# Side-chain chemistry at a nanobody interface with CutA

This site on the bacterial protein CutA poses a mixed chemical problem. Acidic side chains and backbone groups that would otherwise bond to water lie among leucines and aromatic rings, spread over helices, strands and loops. A binder has to cover the nonpolar surfaces without leaving the polar groups buried and unpartnered.

Target sequence: METDYTVVFVTASSRLEAEKIAQVLVEEKLAACVSLMPIHSIYTWESKLCRADEWQLIIKTDLRKFEPLTIRVKQLHSYEVPEVIALPIVNGLVSYLDWIAAQTQTL

Starting nanobody sequence: QVQLVESGGGLVQAGGSLRLSCAASGFTNFNGISYWYRQAPGKEREWVAAILVRLDLTEYADSVKGRFTISRDNAKNTVYLQMNSLKPEDTAVYYCYVRDQGAYWGQGTQVTVSA

Co-folded model of the target and the binder:
Amino acid sequence: METDYTVVFVTASSRLEAEKIAQVLVEEKLAACVSLMPIHSIYTWESKLCRADEWQLIIKTDLRKFEPLTIRVKQLHSYEVPEVIALPIVNGLVSYLDWIAAQTQTL
Amino acid sequence: QVQLVESGGGLVQAGGSLRLSCAASGFTNFNGISYWYRQAPGKEREWVAAILVRLDLTEYADSVKGRFTISRDNAKNTVYLQMNSLKPEDTAVYYCYVRDQGAYWGQGTQVTVSA
Repeated sequence: METDYTVVFVTASSRLEAEKIAQVLVEEKLAACVSLMPIHSIYTWESKLCRADEWQLIIKTDLRKFEPLTIRVKQLHSYEVPEVIALPIVNGLVSYLDWIAAQTQTL
Repeated sequence: QVQLVESGGGLVQAGGSLRLSCAASGFTNFNGISYWYRQAPGKEREWVAAILVRLDLTEYADSVKGRFTISRDNAKNTVYLQMNSLKPEDTAVYYCYVRDQGAYWGQGTQVTVSA
């Protein structure tokens, strides 16, 4: 088993949407940190090949926050089927992992 | 089939106003971000304004702040760009661009501002 922490990937269609989602997740302590980067995506949607500039949210949080994080992202997100996937943090600098715990306030 | 059709372009004197419309059809749910872009001859297409009604967000390029207003009528699935205090440098083809999980461009409408 990995650590109790995760990196969650969420993709948004615009910087405005990505920044708002990131702000809400950090303010509500669903994430310790959200990093944003512009990406170019190629995918199929409604039987058509799409090429679009998007924004990748790289979210560091407690794995136990994944379910409430997903609910909140779905409420904010404009996509019908948003990317919300969790990757386990296998190992990390202990002080950094402790910081994630502090920022997500476990009871 | 998704379609975006711009209208409302034309020739106007500097200082005048125009309102552009982008009629959207074929969307199951017109819920995504809408943009206006413009492209002058020999230049790259540039972003002008954005509206994301779901999150009550609007944003404008610095060159149009205070002069242009983006809005959306959800009942008509139509995006508007009210352009006031027009300048010759606003002359361009204006494009509607809508993003949800897909990416959709309109065909464009010409705006020409004479000195």

All structures and effects described here are predictions from a structural model, plausible but untested by experiment. Numbering is sequential along each chain and follows no antibody scheme. Each variant carries one or more swaps in the binder and is compared with its parent, the best design up to that point.

## CDR2 and CDR3 on helices, strands and loops

In the R54K variant, predicted recognition of the target is improved over the parent. In CDR2, the arginine hydrogen-bonds to the backbone of target Q75, near the end of a helix. Lysine instead bonds to the backbone of target H77 and rests against L76 and H77, which suggests that its slimmer tip fits this spot more closely. Binder Y104 loses a hydrogen bond to target E46, but R54K is carried forward.

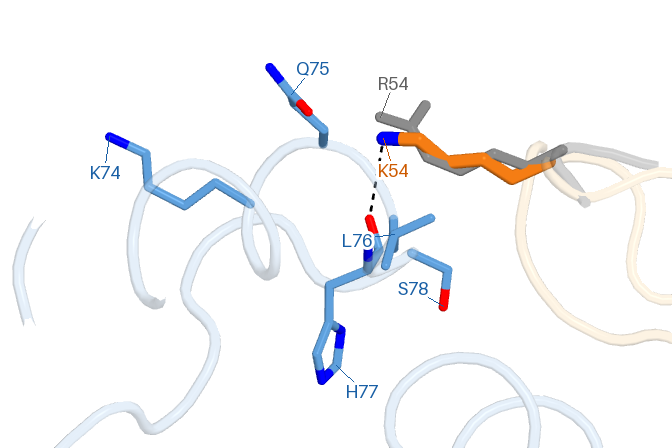
R54K beside target Q75, L76 and H77, with the old side chain in gray, the new one in orange and target residues in blue. Throughout, dashed lines are the polar contacts of just the one model drawn; the discussion ignores those that don't recur across predictions.

If Q101N is made, the binder is predicted to bind the target far worse. This CDR3 glutamine lies against target W45, Y79 and V81, bonds to the V81 backbone, and uses its own backbone to bond to target Y43. Asparagine offers the same amide with less reach, but the variant cannot be placed reliably on the target, so the cause is uncertain. The parent stands.

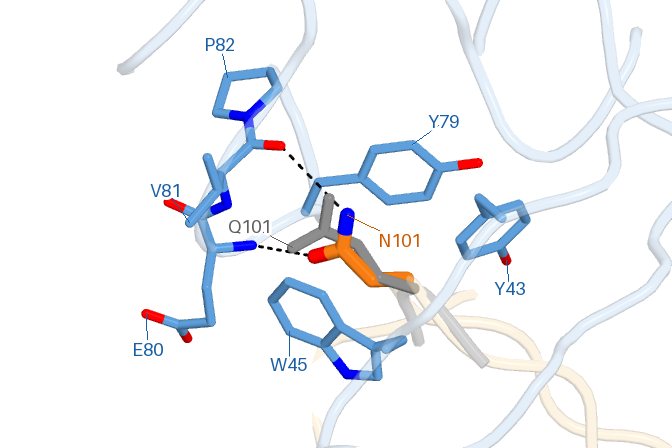
Q101N among target Y43, W45, Y79 and V81.

## CDR1 and CDR2 along the helices and adjoining loops

With Y35F and L55K, the binder is expected to bind much less tightly. In the parent, Y35 of CDR1 only grazes target S13 and S14, while L55 of CDR2 lies against target K20. The variant has no dependable bound structure. A lysine beside target K20 could be repelled, and the lost tyrosine hydroxyl could also matter, but the effects cannot be separated. Neither swap is kept.

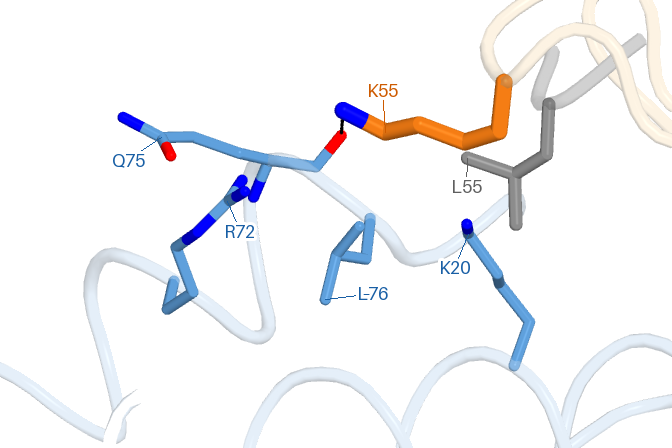
L55K near target K20, R72, Q75 and L76.

Checked in silico, N31Y looks like a downgrade. Asparagine and tyrosine both sit at the fringe of target S78, so the large ring gains no real contact for CDR1. Binder L52 does pick up contact with target L16. These changes do not explain the decline, and N31 stays.

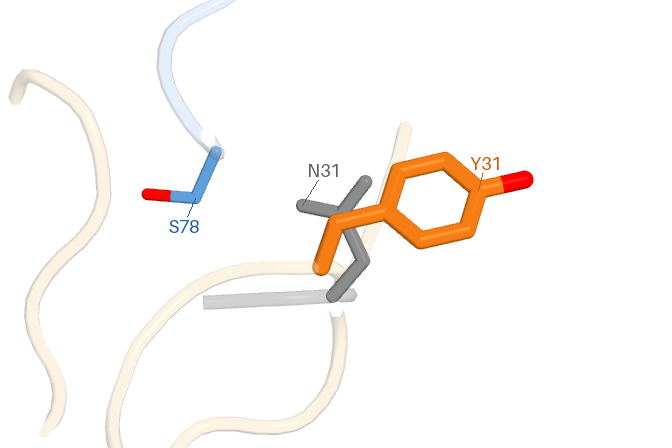
N31Y next to target S78.

## CDR2 at the helix and CDR3 at the acidic strand

In the variant with L52V and R99K, predicted recognition is poorer than in the parent. The smaller valine trades contact with target E17 for L16. Lysine preserves the arginine's salt bridge to target E54, hydrogen bond to Y79 and contact with S13. It loses the bond to the target D53 backbone, but adds one to Y43 and lies against A52 and E54.

Elsewhere, binder K54 gains a bond to the target K74 backbone, and Y104 regains its bond to target E46. Added contacts therefore need not make a better design. Neither swap can be blamed alone, and both are dropped.

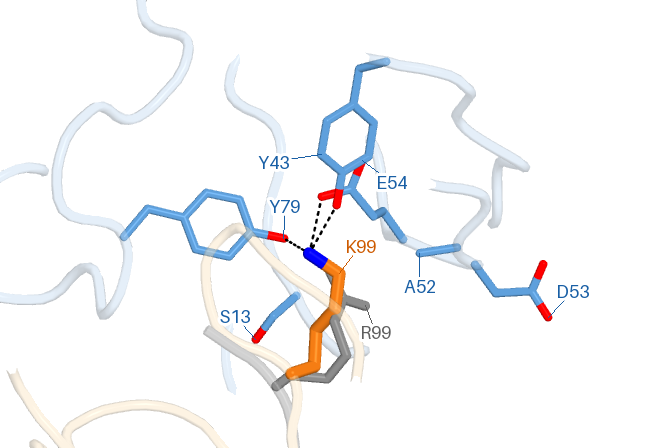
R99K with target Y43, D53, E54 and Y79.

If I33F and L52H are made, the binder is predicted to bind far worse. In the parent, I33 touches target S14 and L52 touches target E17. Both swaps replace an aliphatic side chain with a rigid ring, and the model finds no trustworthy arrangement for the complex. Which ring is responsible remains open, and the parent is retained.

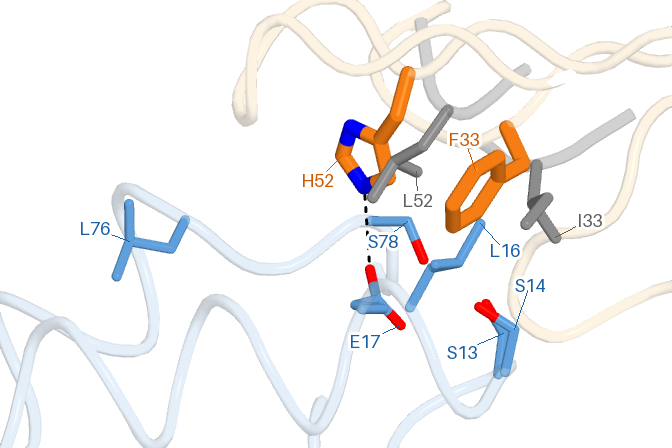
I33F and L52H near target S14, L16 and E17.

With L52Y, the binder is expected to bind more tightly. Where leucine meets only target E17, tyrosine spans L16 and E17, probably because its broad ring covers more of the helix surface. Binder N29 gains contact and a hydrogen bond with target E80, and K54 bonds to the target K74 backbone. In exchange, I33 leaves target S14 and R99 loses its bond to the target D53 backbone. L52Y joins R54K in the parent.

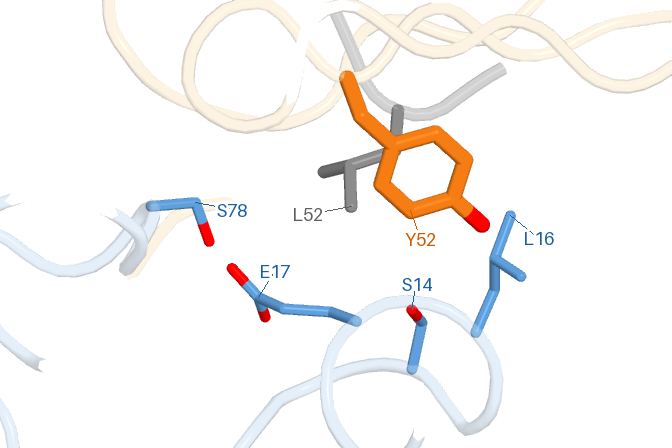
L52Y beside target S14, L16 and E17.

## CDR3 and CDR1 around the aromatic patch

Checked in silico, D100T with Q101N looks like an upgrade. Like the aspartate before it, T100 only skims target S78 and Y79. N101 keeps the glutamine's hydrogen bonds to target Y43 and the E80 and V81 backbone, and still lies against W45 and Y79, though no longer against V81. Binder Y104 gains a bond to target W45, while N29 lets go of target E80.

Removing a negative charge near target E80 may help, but no variant isolates D100T. Since Q101N alone fares badly in an earlier parent, its effect appears to depend on the surrounding sequence. Both swaps are carried forward.

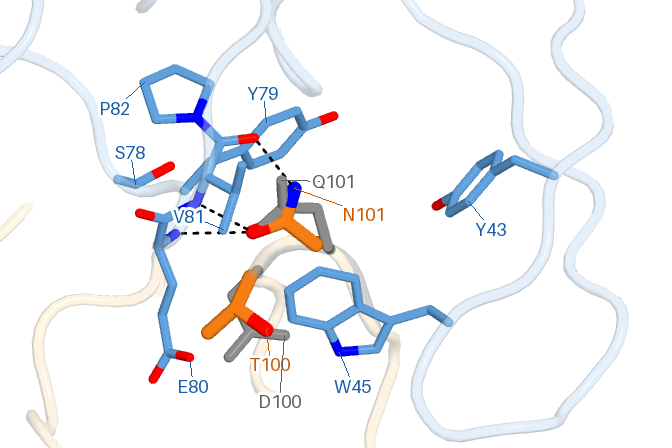
D100T and Q101N with target W45, S78, Y79, E80 and V81.

In the G32Y variant, predicted recognition is far poorer than in the parent. Either residue makes only glancing contact with target S78, so the interface offers no explanation. Glycine may permit a CDR1 backbone shape, or a close fit, that a side chain disturbs. G32 is retained.

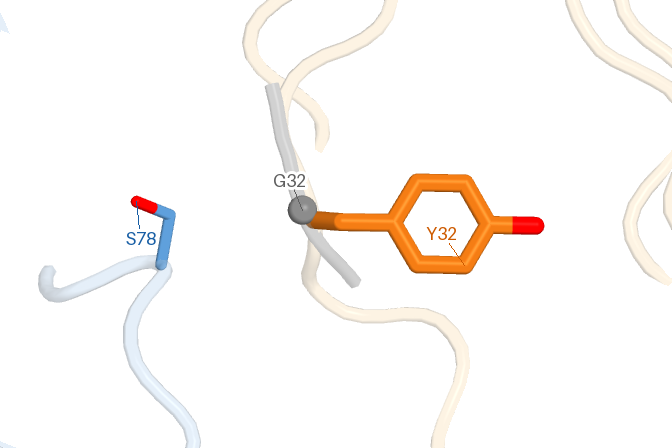
G32Y next to target S78.

If R99Q is made, the binder is predicted to bind worse. The parent's arginine forms a salt bridge with target E54 and hydrogen bonds with target Y43 and Y79. Glutamine, shorter and neutral, keeps only the contact with target S13. Loss of this polar network is the likely cost, and the swap is discarded.

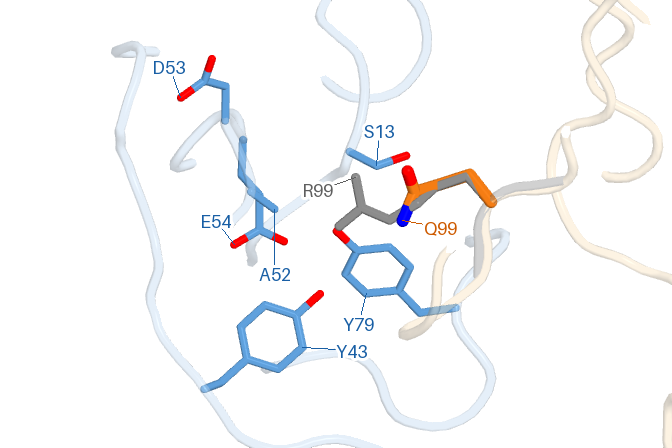
R99Q with target S13, Y43, E54 and Y79.

With N101L, the binder is expected to bind about as tightly as the parent. Leucine gives up the bond to the target V81 backbone, but its own backbone bonds to target Y43 and E80, and it nestles among Y43, W45, Y79 and V81. Binder T100 gains a bond to target E80 as Y104 loses its bond to target W45. Wider nonpolar contact seems to offset the missing amide. Without a clear gain, N101 stays.

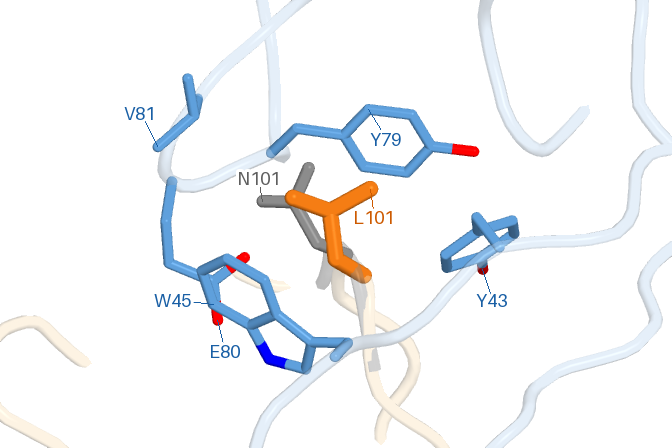
N101L among target Y43, W45, Y79 and V81.

## The helix contacts and the neighboring serine

Checked in silico, K54W with L57N looks like a large downgrade. Tryptophan retains the lysine's contacts with target Q75, L76 and H77, including the H77 backbone bond, but loses the bond to the K74 backbone. N57 exchanges the leucine's nonpolar contact with target L16 for a hydrogen bond to K20. A bond that the current parent makes from Y52 to target S14 also disappears. Bulk at position 54 or reduced cover of target L16 could be responsible, and neither swap is kept.

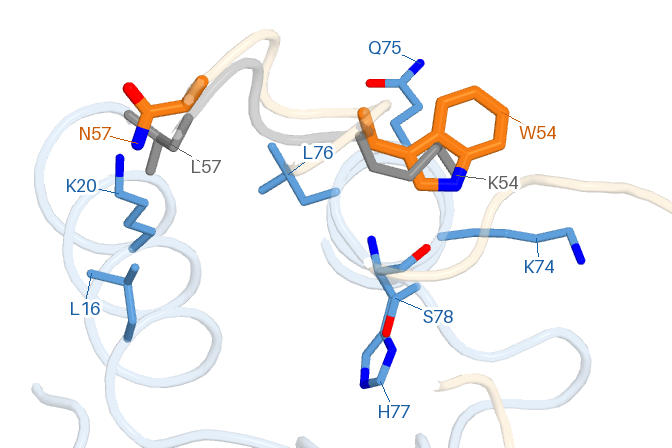
K54W and L57N with target L16, K20, K74 and H77.

In the G32S variant, predicted recognition is poorer than in the parent. Serine, like glycine, hardly reaches target S78, and binder Y52 loses its bond to target S14. That even a small side chain is unfavorable supports the inference that CDR1 needs glycine's flexibility or small size here. G32 remains.

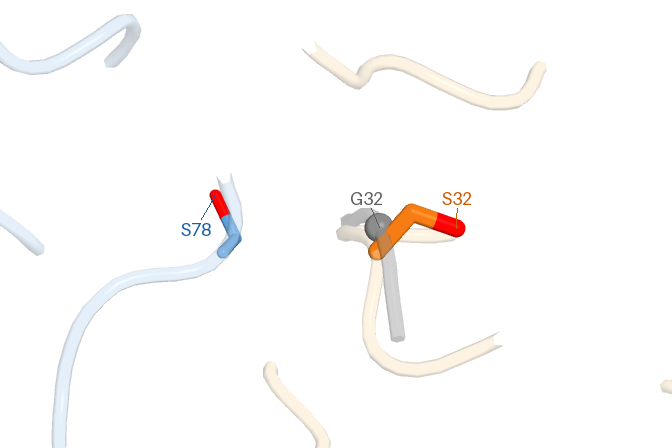
G32S next to target S78.

## CDR3 against the target's aromatic rings

If N101F is made, the binder is predicted to bind worse. Phenylalanine keeps the backbone bond to target Y43 and lies against Y43, W45 and Y79, but the bonds to the E80 and V81 backbone are gone. Unlike leucine, it gains no contact with target V81, so the ring may compensate less well for the amide. Binder N29 bonds to target E80, while K54 slips off target L76. The parent is unchanged.

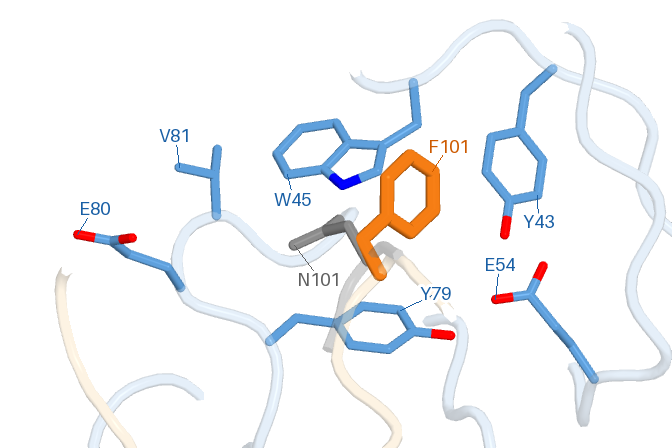
N101F among target Y43, W45, Y79, E80 and V81.

With N101V and G102Y, the binder is expected to bind much less tightly. Valine still meets target Y43, W45 and Y79 but lacks the bonds to the E80 and V81 backbone. Y102 lies against target W45 and C50, where glycine only brushes W45.

Although binder N29 engages target E80, the bonds from R99 to target Y43 and from Y104 to target W45 are lost, as is the contact of K54 with target L76. The pair may shift how CDR3 sits, but each swap's share is unknown. Both are dropped.

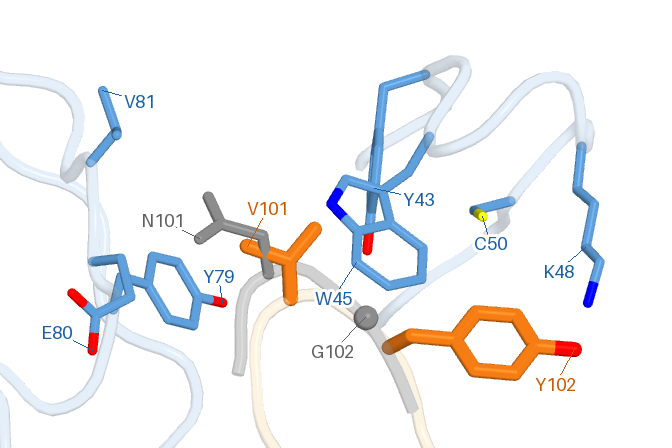
N101V and G102Y with target Y43, W45, C50 and Y79.

Checked in silico, R99Y looks like a large downgrade. Tyrosine touches target S13, A52 and Y79 and keeps a hydrogen bond to Y43, but it loses the arginine's bond to Y79 and salt bridge to E54. New bonds from binder T100 to the backbone of target S78 and E80 do not make up the difference. Together with R99Q, this points to a need for positive charge opposite target E54, and R99 stays.

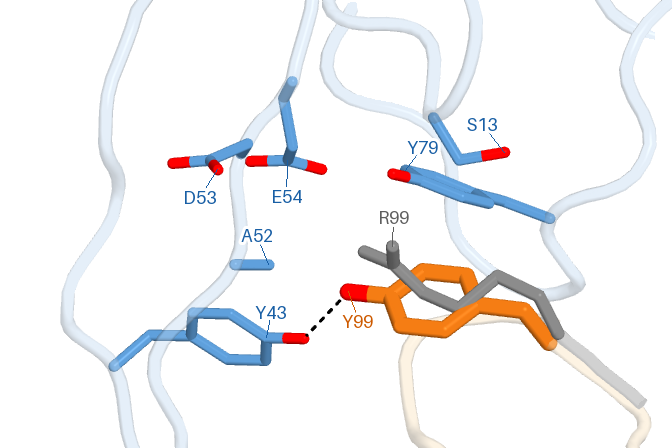
R99Y with target S13, Y43, A52, E54 and Y79.

In the N101Y variant, predicted recognition is poorer than in the parent. Tyrosine lies against target Y43, W45 and Y79 and retains the bonds to Y43 and the V81 backbone, but not the one to E80. Binder N29 gains a bond to target E80, while R99 loses its bond to target Y43. As with phenylalanine, the ring may be too bulky for this space, and it is not adopted.

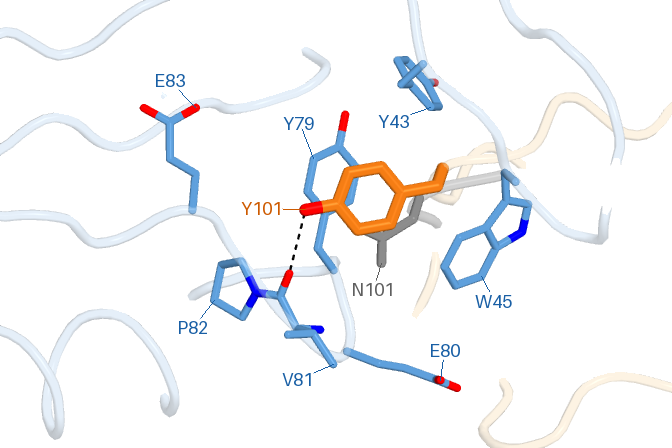
N101Y among target Y43, W45, Y79, E80 and V81.

## CDR2 and CDR1 where helix meets loop

If K54N is made, the binder is predicted to bind about equally well. Asparagine keeps the contact with target L76 and the bond to the H77 backbone, while giving up the K74 bond and the packing against Q75 and H77. Positive charge thus appears dispensable at this position. The parent keeps K54.

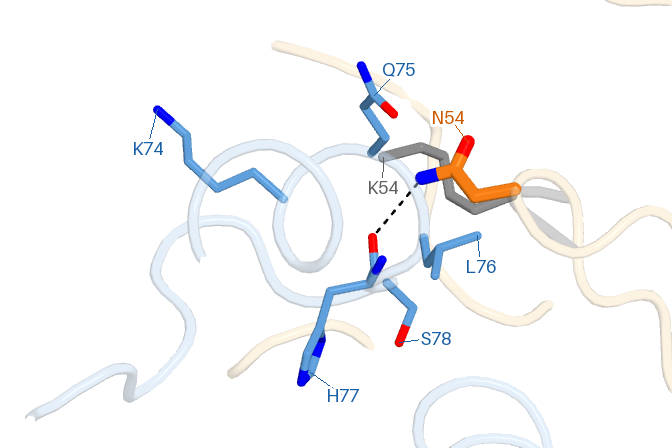
K54N beside target K74, L76 and H77.

With N31S and K54T, the binder is expected to bind less tightly. S31 forms a hydrogen bond to the backbone of target S78, a residue the asparagine scarcely reaches. T54 still rests against target L76 and H77, but bonds to the L76 backbone in place of K74 and H77. The short, branched threonine may be unable to reach the lysine's partners, although neither swap is tested alone. Both are discarded.

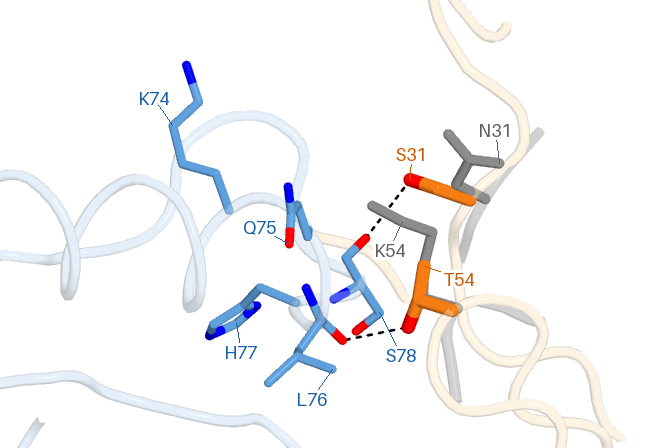
N31S and K54T with target K74, L76, H77 and S78.

## The interface as a whole

The best design carries L52Y, R54K, D100T and Q101N. It is predicted to bind far better than the starting nanobody, and its interface is modelled with confidence.

Final sequence: QVQLVESGGGLVQAGGSLRLSCAASGFTNFNGISYWYRQAPGKEREWVAAIYVKLDLTEYADSVKGRFTISRDNAKNTVYLQMNSLKPEDTAVYYCYVRTNGAYWGQGTQVTVSA

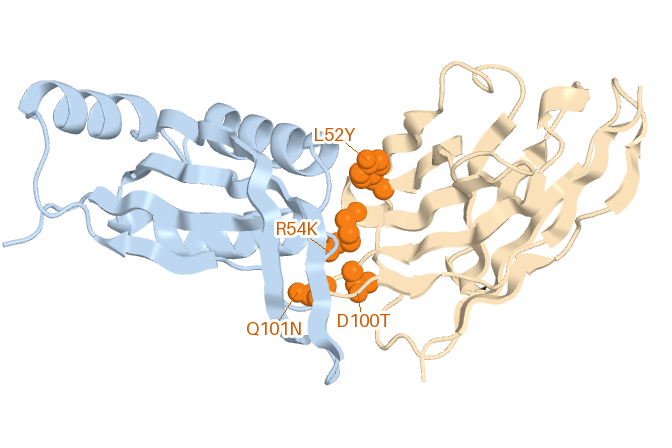
The whole final complex, with the target in pale blue, the binder in pale orange and side chains that differ from the start as orange spheres.

In CDR3, the predictions favor arginine at position 99, where it pairs with target E54 and bonds to Y43 and Y79. Position 101 suits a medium-sized side chain against target W45 and Y79. Alongside T100 and Y52, either asparagine, with its hydrogen bonds, or leucine, with its wider packing, serves there. Binder Y104 adds bonds to target W45 and E46.

In CDR2, they favor tyrosine at position 52 across target L16 and E17, and lysine or asparagine at 54 to meet target L76 and the H77 backbone. The leucines at 55 and 57 cover nearby helical surface, though each is replaced only together with another swap.

The predictions argue against glutamine or tyrosine at 99, aromatic rings at 101, tyrosine at 31, and replacing the glycine at 32. Across the site, they favor side chains that fit while preserving the polar network, and extra bulk helps only in a suitable spot such as position 52.